# Editing a minibinder against pyridoxal kinase

The target was a metazoan pyridoxal kinase.

Target sequence: MEECRVLSIQSHVVRGYVGNRAATFPLQVLGFEIDAVNSVQFSNHTGYAHWKGHVLNSQELHELYEGLTLNSVNKYDYVLTGYTRDKSFLATVVDIVQELKQQNSKLVYVCDPVMGDKWNGEGKMYVPEDLLPVYRDKVVPLADIITPNQFEAELLTGRKIHSQEEALMVMDVLHSMGPHTVVITSSDLPAPRGSDYLISLGSQRIRRPDGSMVTQRIRMEMLKVDAVFVGTGDLFAAMLLAWTHKHPNNLKVACEKTVSAMHHVLQRTIQCAKGTCPHALPSHGEIVPSRG

Starting binder: SSRPFSRLGRYILNMPLELLPMAEGLIMGQADYYFREEGERDPEEMTDEEIERALEEREDDDGRMLLALVRAFREFLRRNGIPER

The predicted pose of the binder on its target:
Amino acid sequence: MEECRVLSIQSHVVRGYVGNRAATFPLQVLGFEIDAVNSVQFSNHTGYAHWKGHVLNSQELHELYEGLTLNSVNKYDYVLTGYTRDKSFLATVVDIVQELKQQNSKLVYVCDPVMGDKWNGEGKMYVPEDLLPVYRDKVVPLADIITPNQFEAELLTGRKIHSQEEALMVMDVLHSMGPHTVVITSSDLPAPRGSDYLISLGSQRIRRPDGSMVTQRIRMEMLKVDAVFVGTGDLFAAMLLAWTHKHPNNLKVACEKTVSAMHHVLQRTIQCAKGTCPHALPSHGEIVPSRG
Amino acid sequence: SSRPFSRLGRYILNMPLELLPMAEGLIMGQADYYFREEGERDPEEMTDEEIERALEEREDDDGRMLLALVRAFREFLRRNGIPER
Repeated sequence: MEECRVLSIQSHVVRGYVGNRAATFPLQVLGFEIDAVNSVQFSNHTGYAHWKGHVLNSQELHELYEGLTLNSVNKYDYVLTGYTRDKSFLATVVDIVQELKQQNSKLVYVCDPVMGDKWNGEGKMYVPEDLLPVYRDKVVPLADIITPNQFEAELLTGRKIHSQEEALMVMDVLHSMGPHTVVITSSDLPAPRGSDYLISLGSQRIRRPDGSMVTQRIRMEMLKVDAVFVGTGDLFAAMLLAWTHKHPNNLKVACEKTVSAMHHVLQRTIQCAKGTCPHALPSHGEIVPSRG
Repeated sequence: SSRPFSRLGRYILNMPLELLPMAEGLIMGQADYYFREEGERDPEEMTDEEIERALEEREDDDGRMLLALVRAFREFLRRNGIPER
């Protein structure tokens, strides 16, 4: 079978394109089949003044997966996960991924370990702190590809990053925890292009046939985004999934394609926010879906 | 009259306006990367006629797919009165 099937466990909103709504369109255009599990169904993302809806609990998640298993359709090539606030839900995700990997030993788990970010040099968690041990001890060891920001990488490893060399060391620690591919999506390391850009770093370990490991590194400069443009992390993870699928041993190309796409998304989003898109409403840009 | 659009091209033509930035990233970001790496002309600099001729003449599947998507995306912009960048 030529199609590639993704189990995407992410948020859903009635208005807007975050979580599964942000990930589904790009993956479908790139030829993937998406089975969405909506960890929440909200009216809108939580960056609005108000939101209403249902939060899927761990038992409900388990029941959905049980249904897939009873019909023998619990077979996937990828799992994609992002924001959650509930450690019991996250623990059930771990159980599901473990079982799916038993069904397909080549399954790739792509995890955005959403826990917090830095603002003005100061890191803040915006999920409950009891998620950190679950990510560190259960999720990251199971994941193949992780996309933390600098703050999340520091949390997972207990090490601060003040230089590119320290960032590389942190990525080596993350590799030793499990994932063969690590992308630090943003950092406060100074970019050669200046203060409108940030440094993103990728590292991929590839096992050669003789059993030895080769590490491929990539450094990228990305345009900084205003906090009011949300869903960019969800989109980044989805595109990275797609391009690492196409280029499984060439993280440089996969990341360059992801960054190229993100630059075009951001440029058009900014243009629309400034009112230069006559039919698009600039104030309807995506707001941080799962991080607030 | 232009050539018919593919199934994926028609999906782009009929997408909600809120998807514009993501569609642009997927289509123009890929095309920008692909044609630059091949040492070729930027699709943003090609006319509709040049794109249609390239679709008839090219043999590479990836380049053909990307130009077909660029064509659909430009038509989406035109139908909605949105300027190219």

All structures and binding outcomes here were computed, with no affinity measurements behind them.

## Design 1: L19N

L19N replaced a leucine in binder helix 2 that lay against target Tyr17 and Phe25. Predicted affinity decreased, so the starting sequence remained the working design. The binder shifted, and Asn19 kept only the Phe25 contact. A small polar amide probably covered these aromatic rings less well than leucine.

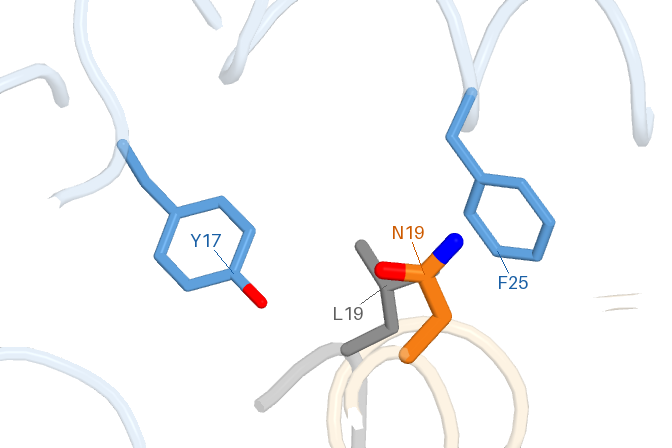
L19N beside target Tyr17 and Phe25, with the old side chain gray, the new one orange and target residues blue. Only one of the repeated predictions is pictured each time, with dashes for its possible hydrogen bonds; the discussion ignores those that don't recur across predictions.

## Design 2: N80A

Asn80, in binder helix 4, made a backbone hydrogen bond to target His279 before N80A shortened it. The variant scored far below the working design and was dropped. It had no reliable modelled pose. Alanine retains the backbone groups, so that bond alone did not explain the loss.

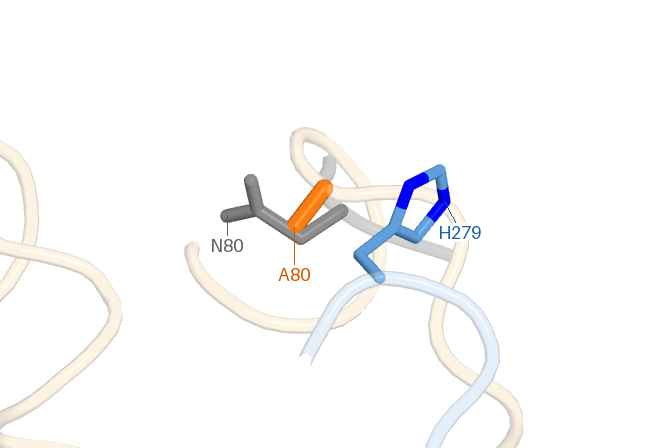
N80A overlaid on the earlier pose, near target His279.

## Design 3: L26P

L26P changed a helix 2 leucine nestled among target Phe25, Pro26, Val29, Leu30 and Met239. Predicted affinity was much lower, and Leu26 stayed. The variant could not be placed with confidence. Proline likely both reduced coverage of this hydrophobic patch and disrupted the helix, since it lacks a backbone NH.

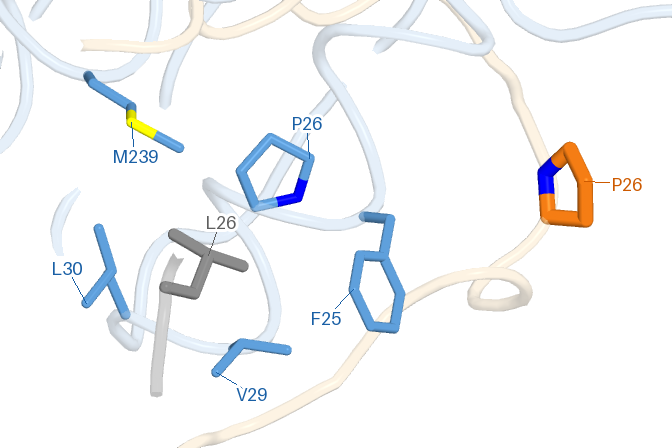
L26P on the earlier pose, with target Phe25, Pro26, Val29, Leu30 and Met239.

## Design 4: E24Q

Glu24 in binder helix 2 rested against target Arg268 and formed a salt bridge with it. With E24Q, the binder was predicted to bind much worse, and the edit was discarded. No dependable pose emerged. Glutamine is nearly the same size but neutral, which suggested that the negative charge mattered.

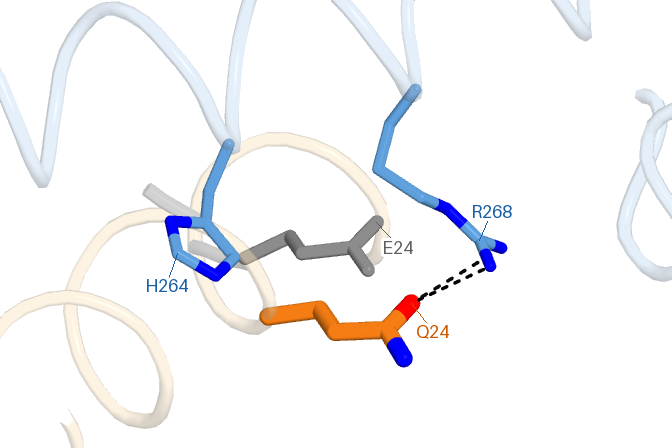
E24Q with target His264 and Arg268.

## Design 5: I82K

I82K altered a binder loop residue that only grazed target Arg268, Cys277 and Pro278. It scored below the working design and was not kept. Lys82 hydrogen-bonded to the backbone of target Ala280 and touched Leu281, but the pose shifted. Binder Met22 lost target Ala22 and Leu235, and such losses may have outweighed the gains.

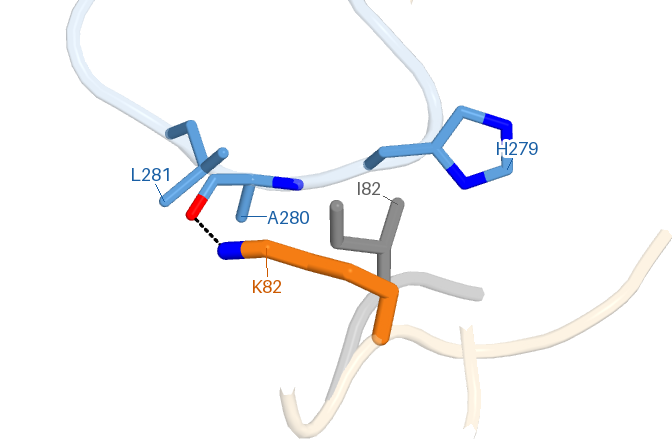
I82K near target His279, Ala280 and Leu281, with the old binder overlaid on the new pose.

## Design 6: M22S

Met22 reached from binder helix 2 to target Tyr17, Ala22, Phe25, Pro26 and Leu235. After M22S, predicted affinity decreased sharply, so methionine was retained. The variant's placement was uncertain, but serine was presumably too short and polar to fill this largely nonpolar site.

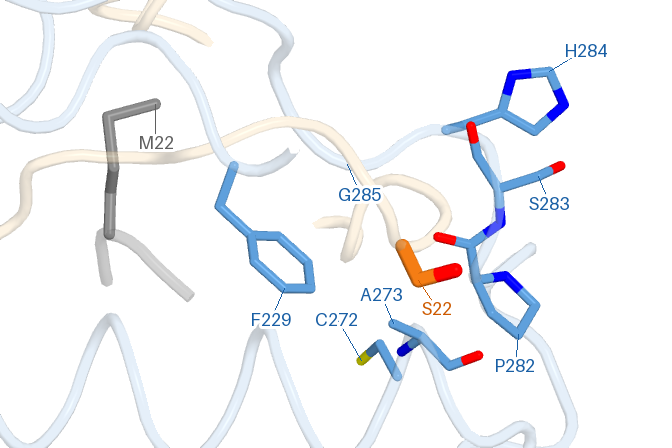
M22S on the earlier pose, with target residues including Phe229, Cys272, Pro282 and His284.

## Design 7: Q30F

Q30F replaced a helix 2 glutamine that leaned on target Trp243. Predicted affinity was higher, and this became the working design. Phe30 met the same tryptophan, plausibly giving its broad ring a better nonpolar partner.

The pose also moved. Binder Arg7 gained a salt bridge to target Glu33, and binder Tyr11 traded target Phe25 for Gln28, so the benefit may not have been entirely local.

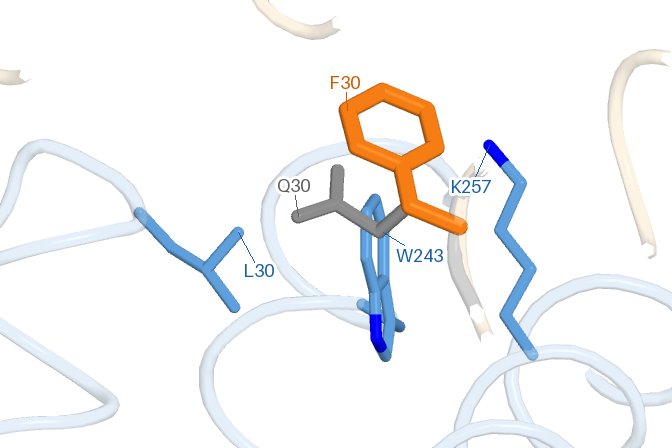
Q30F among target Leu30, Trp243 and Lys257.

## Design 8: M65F

Met65 in binder helix 4 touched target Leu30 and Lys246. M65F scored far below the working design and was set aside. Phe65 kept Leu30 but lost Lys246, while elsewhere binder Glu18 lost its hydrogen bond to target Tyr17. A rigid ring may have fitted poorly where flexible methionine could adapt.

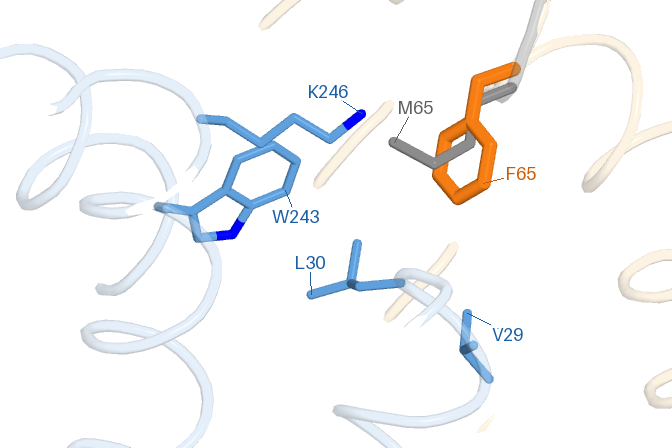
M65F with target Val29, Leu30, Trp243 and Lys246.

## Design 9: F30S

F30S put serine in place of the binder phenylalanine lying against target Trp243. Predicted affinity was far lower, so Phe30 stayed. Ser30 still reached the tryptophan, but binder Leu26 lost target Phe25 and Val265. Glutamine, phenylalanine and serine all touched Trp243, suggesting that the amount of nonpolar surface counted for more than contact alone.

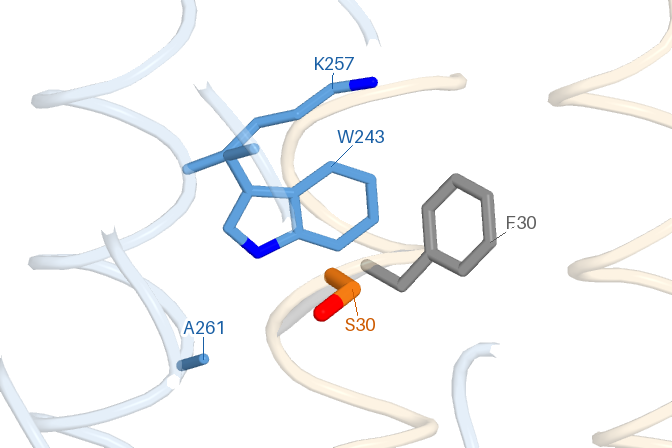
F30S beside target Trp243, Lys257 and Ala261.

## Design 10: Y11F

Y11F removed the hydroxyl from Tyr11, a helix 1 residue in contact with target Gln28. The variant was predicted to bind much worse and was dropped. Phe11 touched target Phe25 and Val29 as well as Gln28, but binder Ile12 lost Val29 and binder Leu26 lost target Met239. The more hydrophobic ring may have settled differently at other residues' expense.

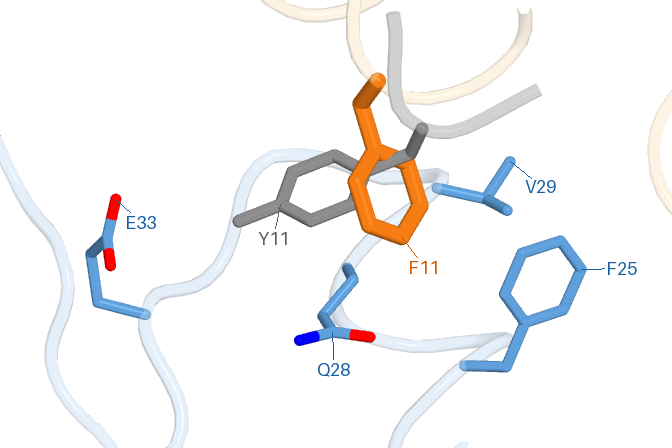
Y11F with target Phe25, Gln28, Val29 and Glu33.

## Design 11: Y11Q

Y11Q exchanged the same tyrosine, next to target Gln28, for glutamine. Predicted affinity decreased, and Tyr11 remained. Gln11 preserved the Gln28 contact, and the few changes elsewhere offered no clear explanation. Taken with Y11F, the result hinted that both the ring and a polar tip helped, with polarity the costlier one to lose.

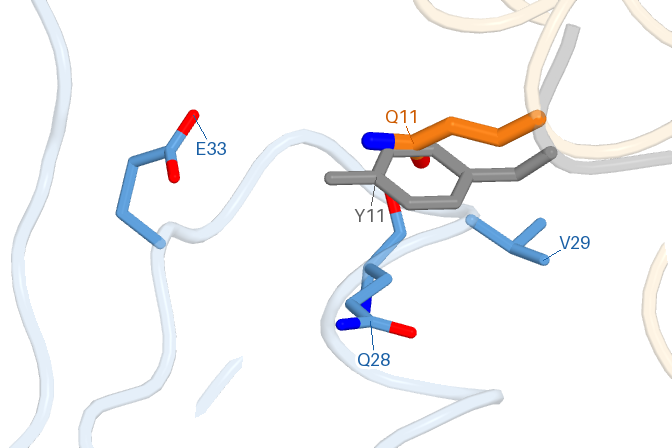
Y11Q near target Gln28, Val29 and Glu33.

## Design 12: L8P

Leu8 in binder helix 1 sat against target Gly31. L8P scored above the working design and was carried forward with Q30F. Pro8 contacted target Val29, and neighboring binder Arg7 settled against target Glu33. Proline is often tolerated near the start of a helix, and here it may have steadied the binder's N-terminal segment.

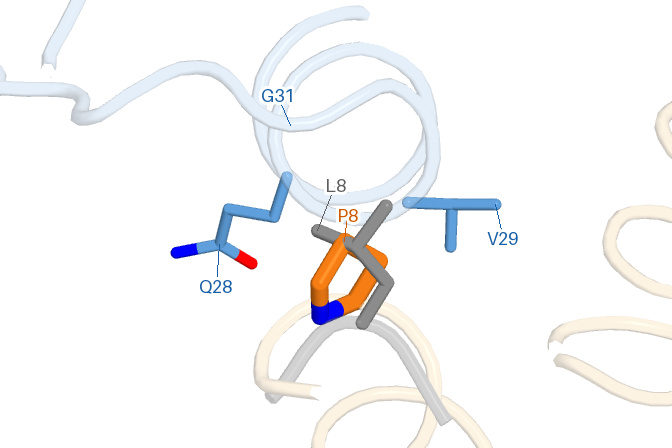
L8P with target Gln28, Val29 and Gly31.

## Design 13: L19N

L19N was now applied to the working design carrying Pro8 and Phe30, where Leu19 still touched target Tyr17 and Phe25. Predicted affinity was much lower, and leucine was kept. Asn19 hydrogen-bonded to Tyr17 and stayed against Phe25, while the binder's N-terminal contacts rearranged and Pro8 lost target Val29. The new bond apparently could not replace leucine's hydrophobic coverage.

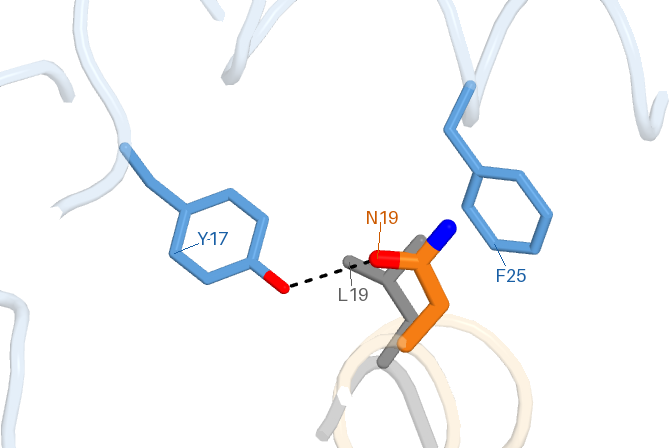
L19N beside target Tyr17 and Phe25.

## Design 14: A23N

A23N enlarged a helix 2 alanine that faced target Phe25 and touched its ring. The design scored far below the working design and was discarded. Its binding geometry was unresolved. There may have been room for little more than a methyl group, and asparagine is also less favorable in a helix.

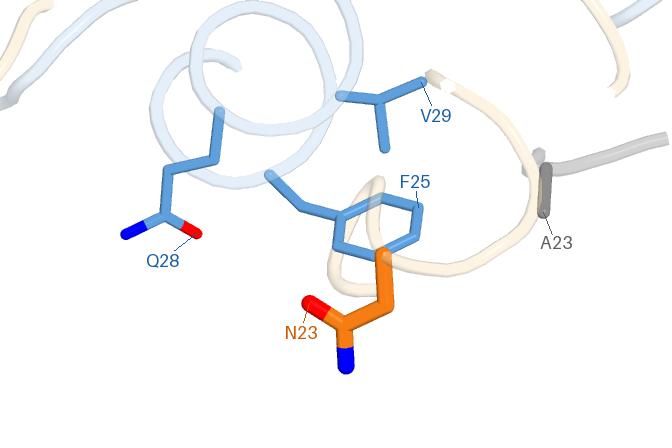
A23N overlaid on the earlier pose, near target Phe25, Gln28 and Val29.

## Design 15: G63A

G63A added a methyl group to Gly63 in binder helix 4, which had no consistent contact with the target. Predicted affinity increased, and the edit joined Q30F and L8P in the working design.

Ala63 made no lasting contact either, although binder Glu44 gained a hydrogen bond to target His264 and a salt bridge to Arg268. The effect was probably indirect: alanine favors helices more than glycine does and may have stabilized the fold.

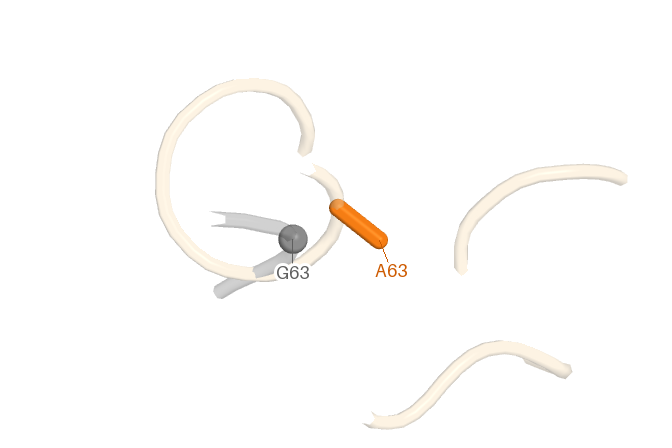
G63A, with no target residue near enough to be shown.

## Design 16: E18A

E18A trimmed a helix 2 glutamate that lay against target Tyr17, hydrogen-bonded to it and formed a salt bridge with target Arg21. Predicted affinity was essentially unchanged, and the working design kept Glu18. Ala18 only brushed Tyr17. The lost polar bonds may have done little more than repay the cost of shedding water.

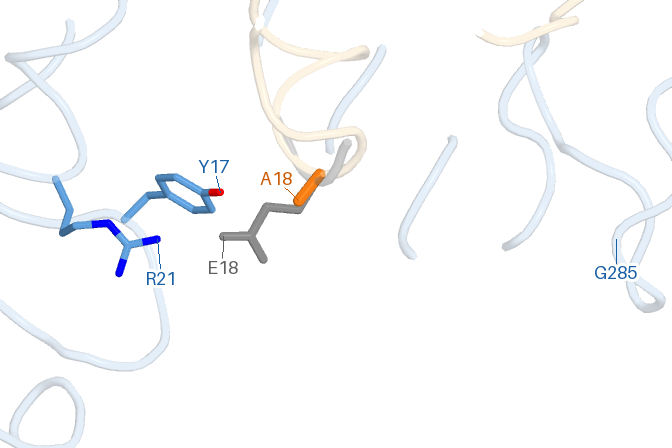
E18A with target Tyr17, Arg21 and Gly285.

## Design 17: L26E

L26E introduced a charge at binder Leu26, by then surrounded by target Pro26, Val29, Met239 and Val265. The variant was predicted to bind far worse and was not kept. No trustworthy pose was obtained. Burying a carboxylate there was likely costly, and both this edit and L26P pointed to a need for a helix-compatible hydrophobic residue.

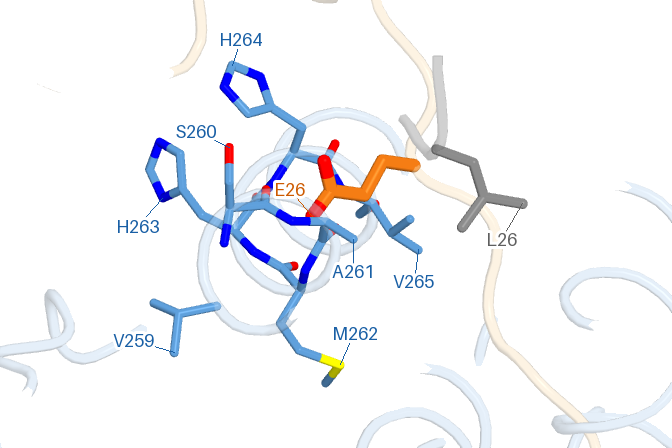
L26E on the earlier pose, with target residues Val259 through Val265.

## The final design

The best design combined L8P, Q30F and G63A. Its predicted affinity was far higher than that of the starting binder, and its interface was modelled with confidence.

Final sequence: SSRPFSRPGRYILNMPLELLPMAEGLIMGFADYYFREEGERDPEEMTDEEIERALEEREDDDARMLLALVRAFREFLRRNGIPER

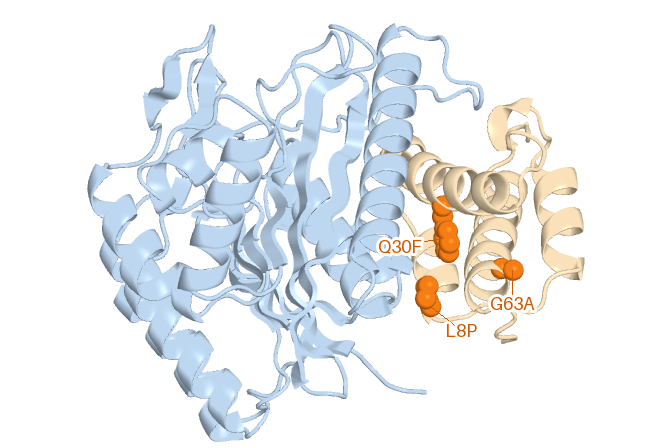
The final complex, with the target pale blue, the binder pale orange and side chains that differ from the start as orange spheres.

## What this target wants from a binder

The predictions favored a hydrophobic face on binder helix 2. Leu19, Met22 and Leu26 supplied sizeable nonpolar side chains to the patch around target Tyr17, Phe25, Pro26 and Val29, with small Ala23 fitting against Phe25. The same helix did best with a negative charge at position 24 for target Arg268 and an aromatic ring at position 30 for target Trp243.

Elsewhere on the binder, the predictions preferred proline at 8, tyrosine at 11, helix-friendly alanine at 63 and flexible methionine at 65, along with the original Asn80 and Ile82. The polar bonds of Glu18 appeared dispensable.

They argued against polar residues on the hydrophobic face, proline in the middle of helix 2, neutralizing Glu24 and phenylalanine at 11 or 65. New contacts alone were a poor guide, since several edits gained them locally, lost others elsewhere and lowered predicted affinity.